# Substitutions in a minibinder against a *Rhodopirellula baltica* protein

The starting design was a 91-residue helical minibinder that lay with its first helix along the target, the cell wall assembly and cell proliferation coordinating protein of *Rhodopirellula baltica*. All structures and binding effects described here were computed, and none was measured.

Target sequence: MNSADPTILDHIRKVMPSATFDPPATPEMVVAAERLLGVRLPLWLRDIYLACNGFVGPTDVRYLYPLDGEDGAAEFTLFLRSEWTLPWIERATIFSENGLGGSLTVHWGILDGQLIEWCYGDGPEYSVADGDIFALLAREQTLWDETEANAE

Starting binder: DLKKKIRFLERLIRQAKRAIPFIELRIKMFKNLLERARASNDFDSQEEKEEEIEYSIEQIAELEEALAAREALLVELQAELAETEAAYAAQ

In silico complex, binder last:
């Protein structure tokens, strides 16, 4: 059964209270994205997409791209595959961005089942992210909260 | 397609425009924290906050340079798209 899991959105809200969610993706959208990309999404990411087809966090940062459309994860990943010399990108899906903390652009993705991060301005190499998606979102929300509290 | 390259570039421009104000807010935070460290004679914290401010100023400078370059490239790509569409319409 490919139904939404409402507890997964509650978990995201717990670690990133500012999150604003888009309507769920359908199972057909997930299958179509996987077919286009030639890879399978890990179950935790698929479960998130079946609960919401994207979400934003603080300052409207896109912590989860929609799967579909011109601004979607599938199209963006395909664009990177065609336009960039990243040896690992053929097996990856780029689903997220963070405009914080880096010199230019930071993206998060899935490569061989692992959560990775790639800083656009740092060249072609990726890093394995520390912890899972919830740990990532918690750190991002903490950074925002600390900045706001201490900039006053 | 040229339209896809333009869309990608617009995304990068939005990201830079969003990031710059947030980094400016972080600089304000670090300056406030530096004042507190100075008031308490916390020299390790002073050094750390001075480094964070310097790094953050460098980040903004890099983003501003990238933004200018991306906006200039966007104008070039939009002109190229217009020329391509005009040539097609003239067939």
């Amino acid at each position: 059964m490919n139904s939404a899991d409402p507890t997964i959105l509650d978990h995201i809200r717990k670690v990133m209270p500012s999150a604003t969610f888009d309507p769920p993706a359908t199972p057909e959208m997930v299958v179509a994205a996987e077919r286009l990309l030639g890879v399978r999404l890990p179950l935790w990411l698929r479960d998130i997409y079946l609960a919401c087809n994207g979400f934003v966090g603080p300052t409207d940062v896109r912590y989860l791209y929609p799967l579909d459309g011109e601004d979607g994860a599938a199209e963006f990943t395909l664009f990177l595959r065609s336009e960039w010399t990243l040896p690992w990108i053929e097996r990856a899906t780029i689903f997220s961005e963070n405009g914080l903390g880096g010199s230019l652009t930071v993206h998060w993705g899935i490569l061989d089942g692992q959560l990775i991060e790639w800083c656009y301005g740092d060249g072609p190499e990726y890093s394995v992210a520390d912890g899972d998606i919830f740990a990532l979102l918690a750190r991002e929300q903490t950074l925002w909260d600390e900045t706001e509290a201490n900039a006053e | 397609d040229l339209k896809k390259k333009i869309r990608f570039l617009e995304r990068l421009i939005r990201q830079a425009k969003r990031a710059i104000p947030f980094i400016e807010l972080r600089i304000k935070m670090f300056k406030n924290l530096l004042e507190r460290a100075r008031a308490s004679n916390d020299f390790d914290s002073q050094e750390e906050k001075e480094e964070e401010i310097e790094y953050s100023i460098e980040q903004i400078a890099e983003l501003e340079e990238a933004l200018a370059a991306r906006e200039a490239l966007l104008v070039e790509l939009q002109a190229e798209l217009a020329e391509t569409e005009a040539a097609y319409a003239a067939q």

Near the beginning of that helix, binder Phe8 rested on the target's aromatic residues. Further along, binder Arg18 paired with target Glu97, and Phe22, Leu25 and Met29 lined the target helix bearing Thr147. The binder's second helix touched target Leu104 through Leu63. Each mutant was compared with its parent sequence, the best design up to that point.

## 1. Positions 9, 26 and 55

The first mutant changed leucine 9 to alanine, arginine 26 to glutamine and tyrosine 55 to glutamate. Only Arg26 had made steady contact, packing against and hydrogen-bonding to target Thr147. The set seemed about neutral for predicted binding, and the parent was kept. Gln26 retained the packing without the hydrogen bond, suggesting that this bond was dispensable.

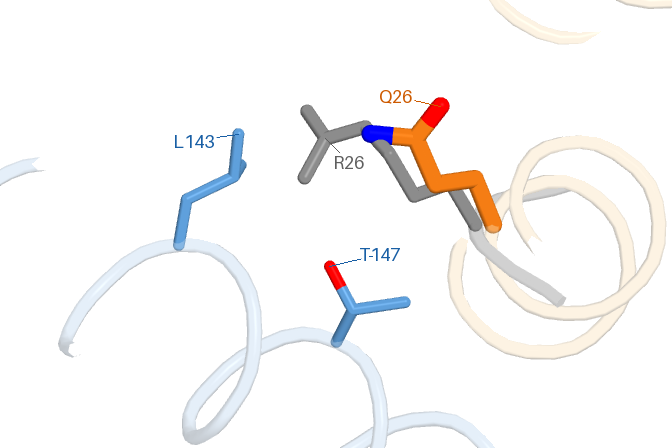
Arginine 26 to glutamine near target Leu143 and Thr147, with the old side chain gray, the new one orange and target residues blue. Only one of the repeated predictions is pictured each time, with dashes for its possible hydrogen bonds; the text goes by what most predictions agree on, which may be fewer bonds.

## 2. Positions 8, 55 and 59

Phenylalanine 8 to lysine was combined with tyrosine 55 to methionine and glutamine 59 to lysine. Phe8 had packed against target Phe76, Phe79, Trp84 and Tyr120, while the others had no lasting contacts. The mutant underperformed the parent in predicted binding and could not be placed reliably. A charged side chain probably suited the aromatic patch poorly, although that substitution was not tested alone.

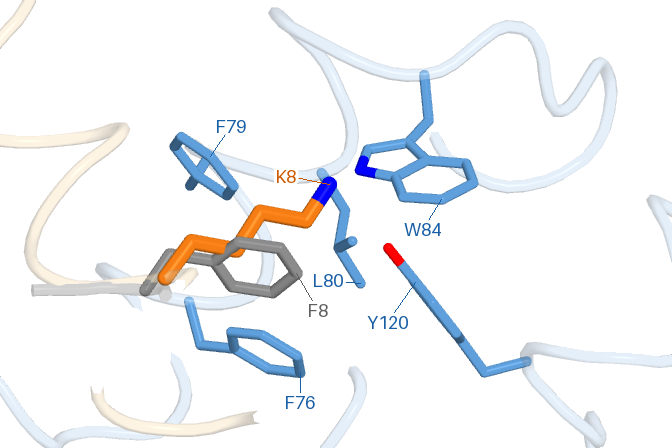
Phenylalanine 8 to lysine, laid onto the parent's pose beside target Phe76, Phe79, Trp84 and Tyr120.

## 3. Positions 8, 18 and 36

This mutant changed phenylalanine 8 to glutamine, arginine 18 to alanine and arginine 36 to glutamine. Besides its salt bridge to target Glu97, Arg18 had touched Thr59 and Val61; Arg36 had hydrogen-bonded to target Asn150. With these substitutions, the complex was expected to be less stable. No dependable pose emerged, and the loss of the aromatic ring or either arginine could have been responsible.

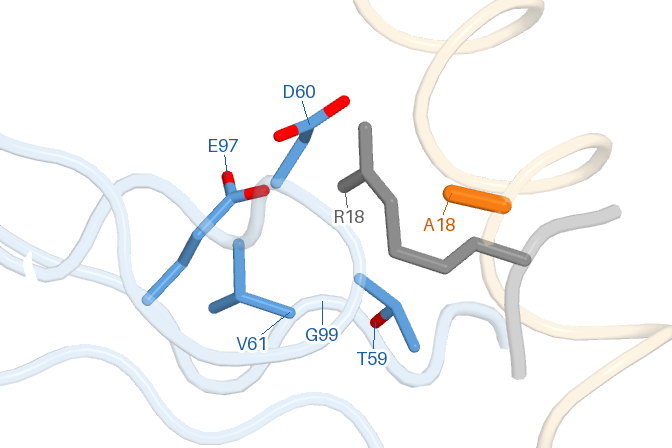
Arginine 18 to alanine near target Thr59, Val61 and Glu97.

## 4. Position 25

Leucine 25 to valine altered a residue packed against target Thr147 and Ala151. It appeared to hurt predicted binding, and left the binder's placement uncertain. Valine is shorter and less favorable in helices, so it may have failed to reach the target or unsettled the helix.

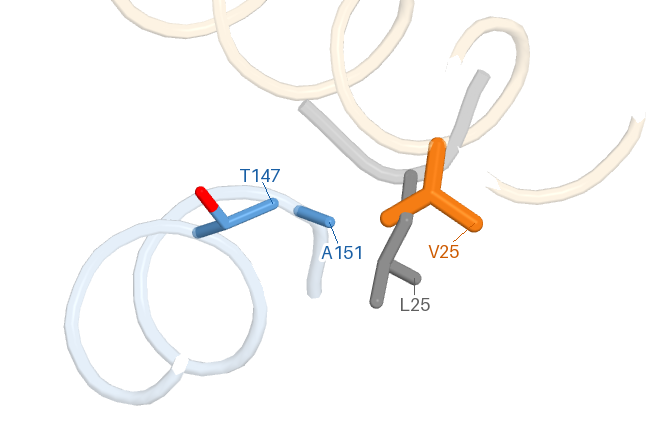
Leucine 25 to valine beside target Thr147 and Ala151.

## 5. Position 62

Glutamate 62 to lysine replaced a second-helix residue that had only grazed target Ser103 and Leu104. The mutant far outperformed the parent in predicted binding and became the new parent sequence. Lys62 made no steady contact, and binder Gln15 lost its hydrogen bonds to target Glu97 and Thr105, so contacts did not explain the gain. The charge reversal may have eased repulsion from this acidic target.

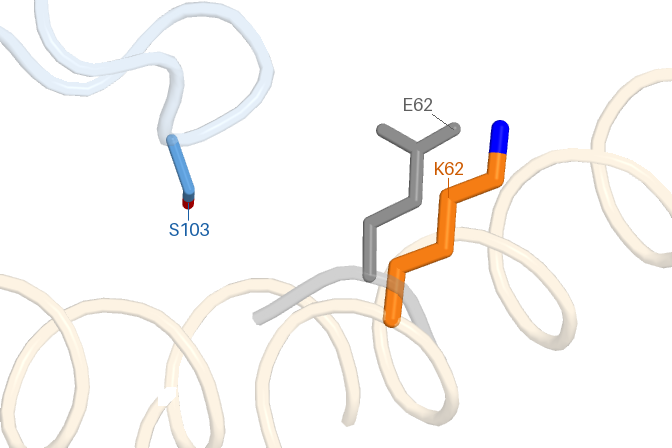
Glutamate 62 to lysine near target Ser103.

## 6. Positions 25 and 26

Leucine 25 to glutamine was paired with arginine 26 to glutamate. In the current parent, Leu25 lay against target Trp144, Thr147 and Ala151, and Arg26 still bonded to Thr147. The resulting complex was predicted to be much less stable, with no well-defined arrangement. Polarity at a hydrophobic contact and added negative charge were both plausible causes.

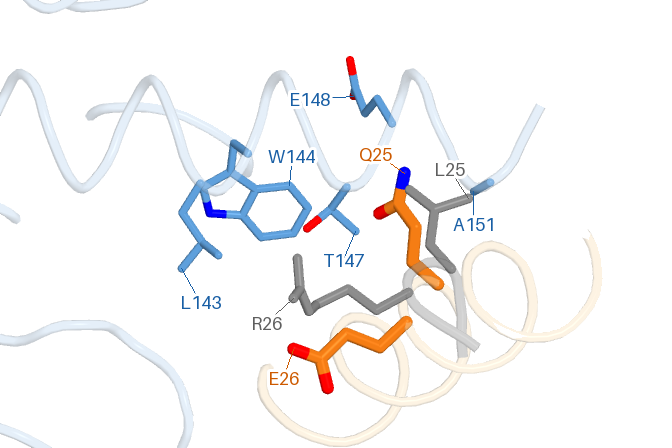
Leucine 25 to glutamine and arginine 26 to glutamate near target Trp144, Thr147, Glu148 and Ala151.

## 7. Positions 15 and 16

The substitutions were glutamine 15 to methionine and alanine 16 to valine. Gln15 had packed against target Asn98, whereas Ala16 had no stable partner. The pair seemed to harm predicted binding severely, and gave no trustworthy pose. Either the loss of the polar amide or the bulk of valine might have disturbed the fit.

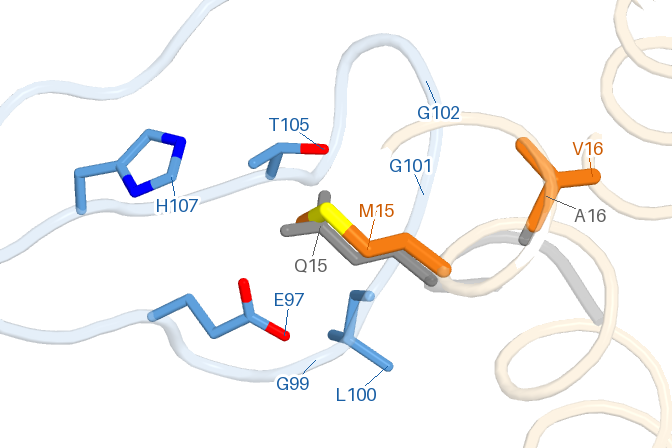
Glutamine 15 to methionine and alanine 16 to valine near target Glu97, Leu100 and Thr105.

## 8. Position 15

Glutamine 15 to methionine was then made alone, again at the contact with target Asn98. This mutant fell far below the parent in predicted binding. Met15 packed against target Glu97 and Thr105, while binder Phe8 lost its packing with target Tyr120, and binder Arg18 with target Thr59. This polar site apparently favored an amide, and methionine alone could have accounted for the previous result.

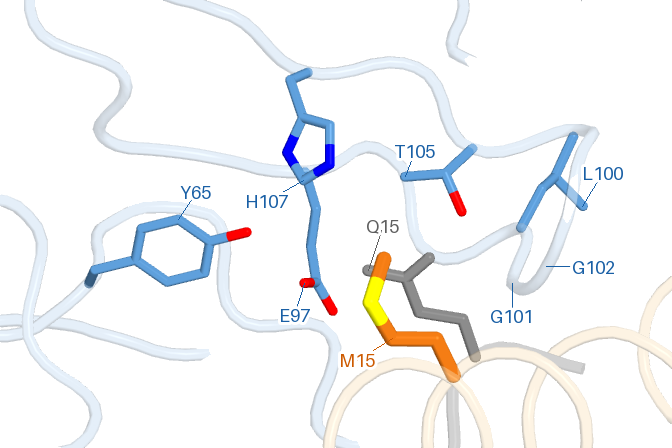
Glutamine 15 to methionine near target Glu97, Thr105 and His107.

## 9. Positions 7, 22 and 25

This mutant combined arginine 7 to tyrosine, phenylalanine 22 to methionine and leucine 25 to histidine. Arg7 had formed a salt bridge with target Glu70, Phe22 had packed against target Leu100, Leu143, Trp144 and Thr147, and Leu25 had adjoined it. A binder carrying all three was expected to form a far less stable complex. Its position was unresolved, perhaps because a charge pair and hydrophobic packing were disturbed together.

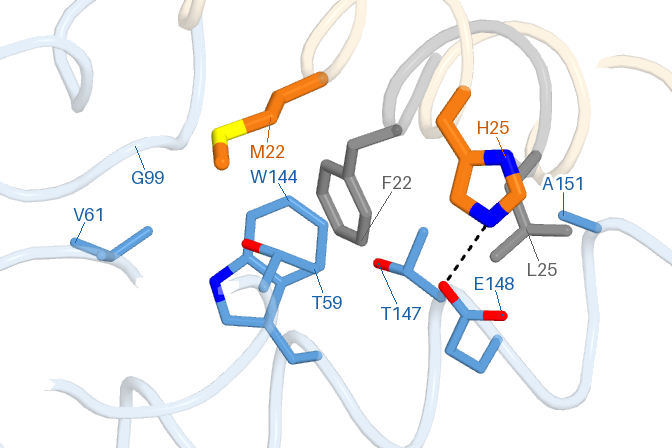
Phenylalanine 22 to methionine and leucine 25 to histidine near target Trp144, Thr147 and Ala151.

## 10. Positions 11, 18 and 29

Arginine 11 to tyrosine accompanied arginine 18 to lysine and methionine 29 to leucine. Arg11 had touched target Tyr65 and Phe76 and bonded to the Asp71 backbone. Arg18 had paired with target Glu97, and Met29 had rested on target Glu146, Thr147, Asn150 and Ala151. Predicted binding appeared to suffer greatly, and no convincing pose remained. Lysine preserves arginine's charge but not its hydrogen-bonding geometry, though either other substitution could equally have been the cause.

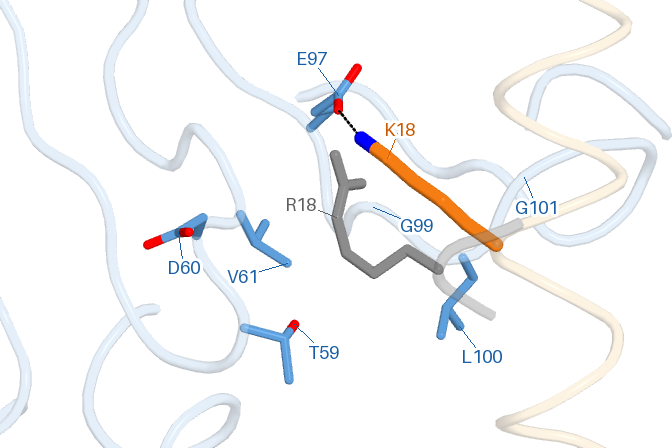
Arginine 18 to lysine near target Thr59, Val61 and Glu97.

## 11. Position 70

Arginine 70 to proline changed a second-helix residue that had just brushed target Tyr120. The mutant underperformed the parent in predicted binding. Pro70 had no steady contact; binder Gln15 regained a hydrogen bond to target Glu97, but binder Phe8 lost Tyr120. Proline, which cannot donate a backbone hydrogen bond, probably distorted the helix.

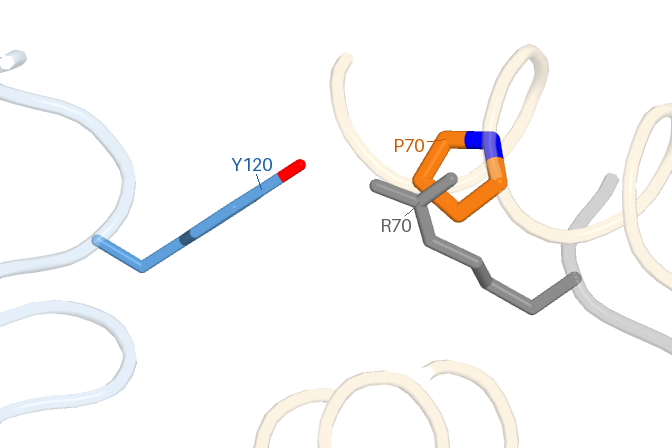
Arginine 70 to proline near target Tyr120.

## 12. Positions 4 and 33

Lysine 4 to isoleucine was made with leucine 33 to glutamine. Lys4 had formed a salt bridge with target Glu75 and touched Phe79, while Leu33 had packed against target Asn150. The complex was predicted to be much less stable, and the binder could not be located with confidence. Both ends of the interface had changed, so the cause could not be assigned.

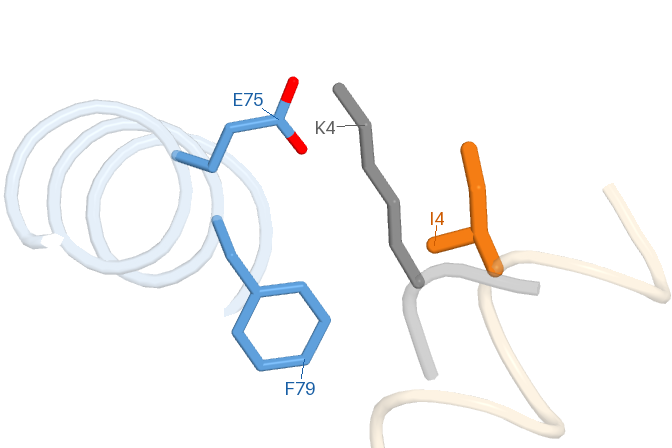
Lysine 4 to isoleucine beside target Glu75 and Phe79.

## 13. Positions 4 and 49

Lysine 4 to proline, at the same contact with target Glu75 and Phe79, was paired with lysine 49 to asparagine, away from the interface. The pair seemed to help predicted binding and was carried forward. Pro4 still packed against Phe79, and Asn49 made no steady contact, so no new interaction explained the gain. Proline is often tolerated in a helix's first turn. The salt bridge appeared unnecessary, which pointed to Ile4 itself or Gln33 as the previous mutant's problem.

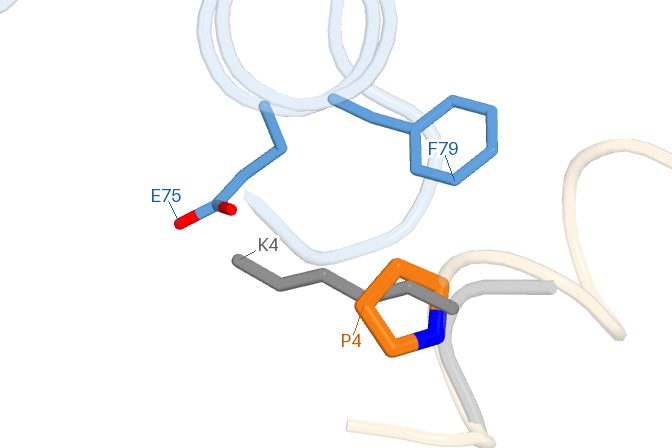
Lysine 4 to proline beside target Glu75 and Phe79.

## 14. Positions 5, 12 and 25

This mutant changed lysine 5 to glutamate, leucine 12 to phenylalanine and leucine 25 to methionine. Lys5 had touched target Phe79, Leu12 target Tyr120, and Leu25 target Trp144, Thr147 and Ala151. It fell well short of the parent in predicted binding and lacked a reliable pose. Added negative charge or a poorer fit at position 25 may have contributed, but neither was isolated.

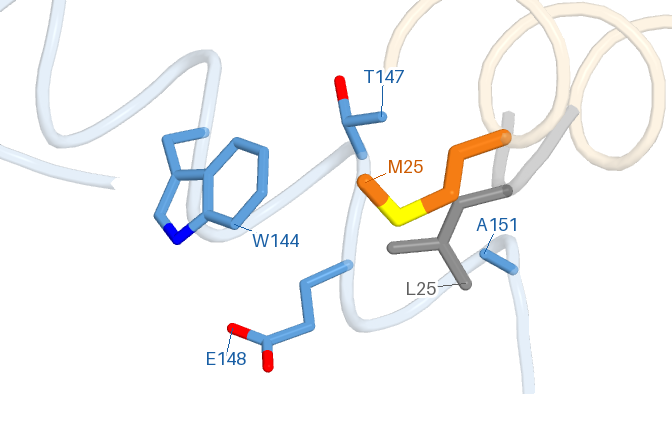
Leucine 25 to methionine near target Trp144, Thr147 and Ala151.

## 15. Positions 12, 21 and 63

Leucine 12 to phenylalanine was combined with proline 21 to aspartate and leucine 63 to tyrosine. Leu12 had contacted target Tyr120 and Leu63 target Leu104, while Pro21 had no steady partner. With these substitutions, the complex was expected to be more stable, and all three were retained.

Phe12, Ala16 and Tyr63 now packed against target Leu104, and Tyr63 hydrogen-bonded to its backbone. Binder Arg11 gained a salt bridge to target Asp71, and binder Gln15 a hydrogen bond to the backbone of target Asn98, although Phe8 lost contact with target Leu80. Asp21 made no steady contact, but removing a mid-helix proline may have helped. No substitution could be credited alone, though Phe12 now seemed an unlikely cause of the previous result.

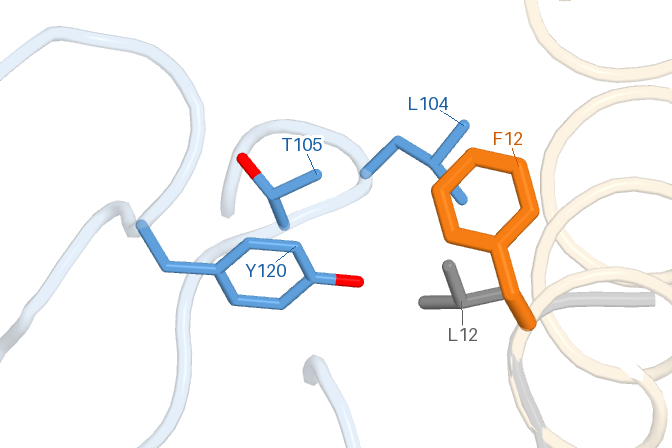
Leucine 12 to phenylalanine near target Leu104, Thr105 and Tyr120.

## The final design and the target's preferences

This last mutant was the best overall, with a confidently modelled interface and far better predicted binding than the start. It carried Pro4, Phe12, Asp21, Asn49, Lys62 and Tyr63.

Final binder: DLKPKIRFLERFIRQAKRAIDFIELRIKMFKNLLERARASNDFDSQEENEEEIEYSIEQIAKYEEALAAREALLVELQAELAETEAAYAAQ

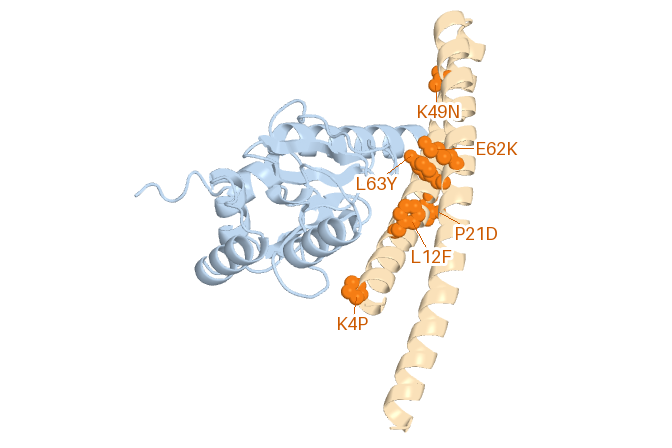
The final complex, with the target pale blue, the binder pale orange and side chains differing from the start as orange spheres.

The predictions favored a long helix with hydrophobic side chains at both ends of the site: Phe8 on target Phe76, Phe79 and Tyr120, and Phe22, Leu25 and Met29 around target Thr147. They favored Arg7, Arg11 and Arg18 facing target Glu70, Asp71 and Glu97, and a polar Gln15 beside target Asn98. The best design also placed aromatic residues at binder positions 12 and 63 against target Leu104. Most of these preferences rested on combined substitutions.

The clearest evidence came from single substitutions, for which the predictions favored lysine over glutamate at binder position 62 and argued against valine at 25, methionine at 15 and proline at 70. Every mutant that replaced Phe8, Arg18 or Leu25 was predicted to bind worse, making these the positions most prudently left intact.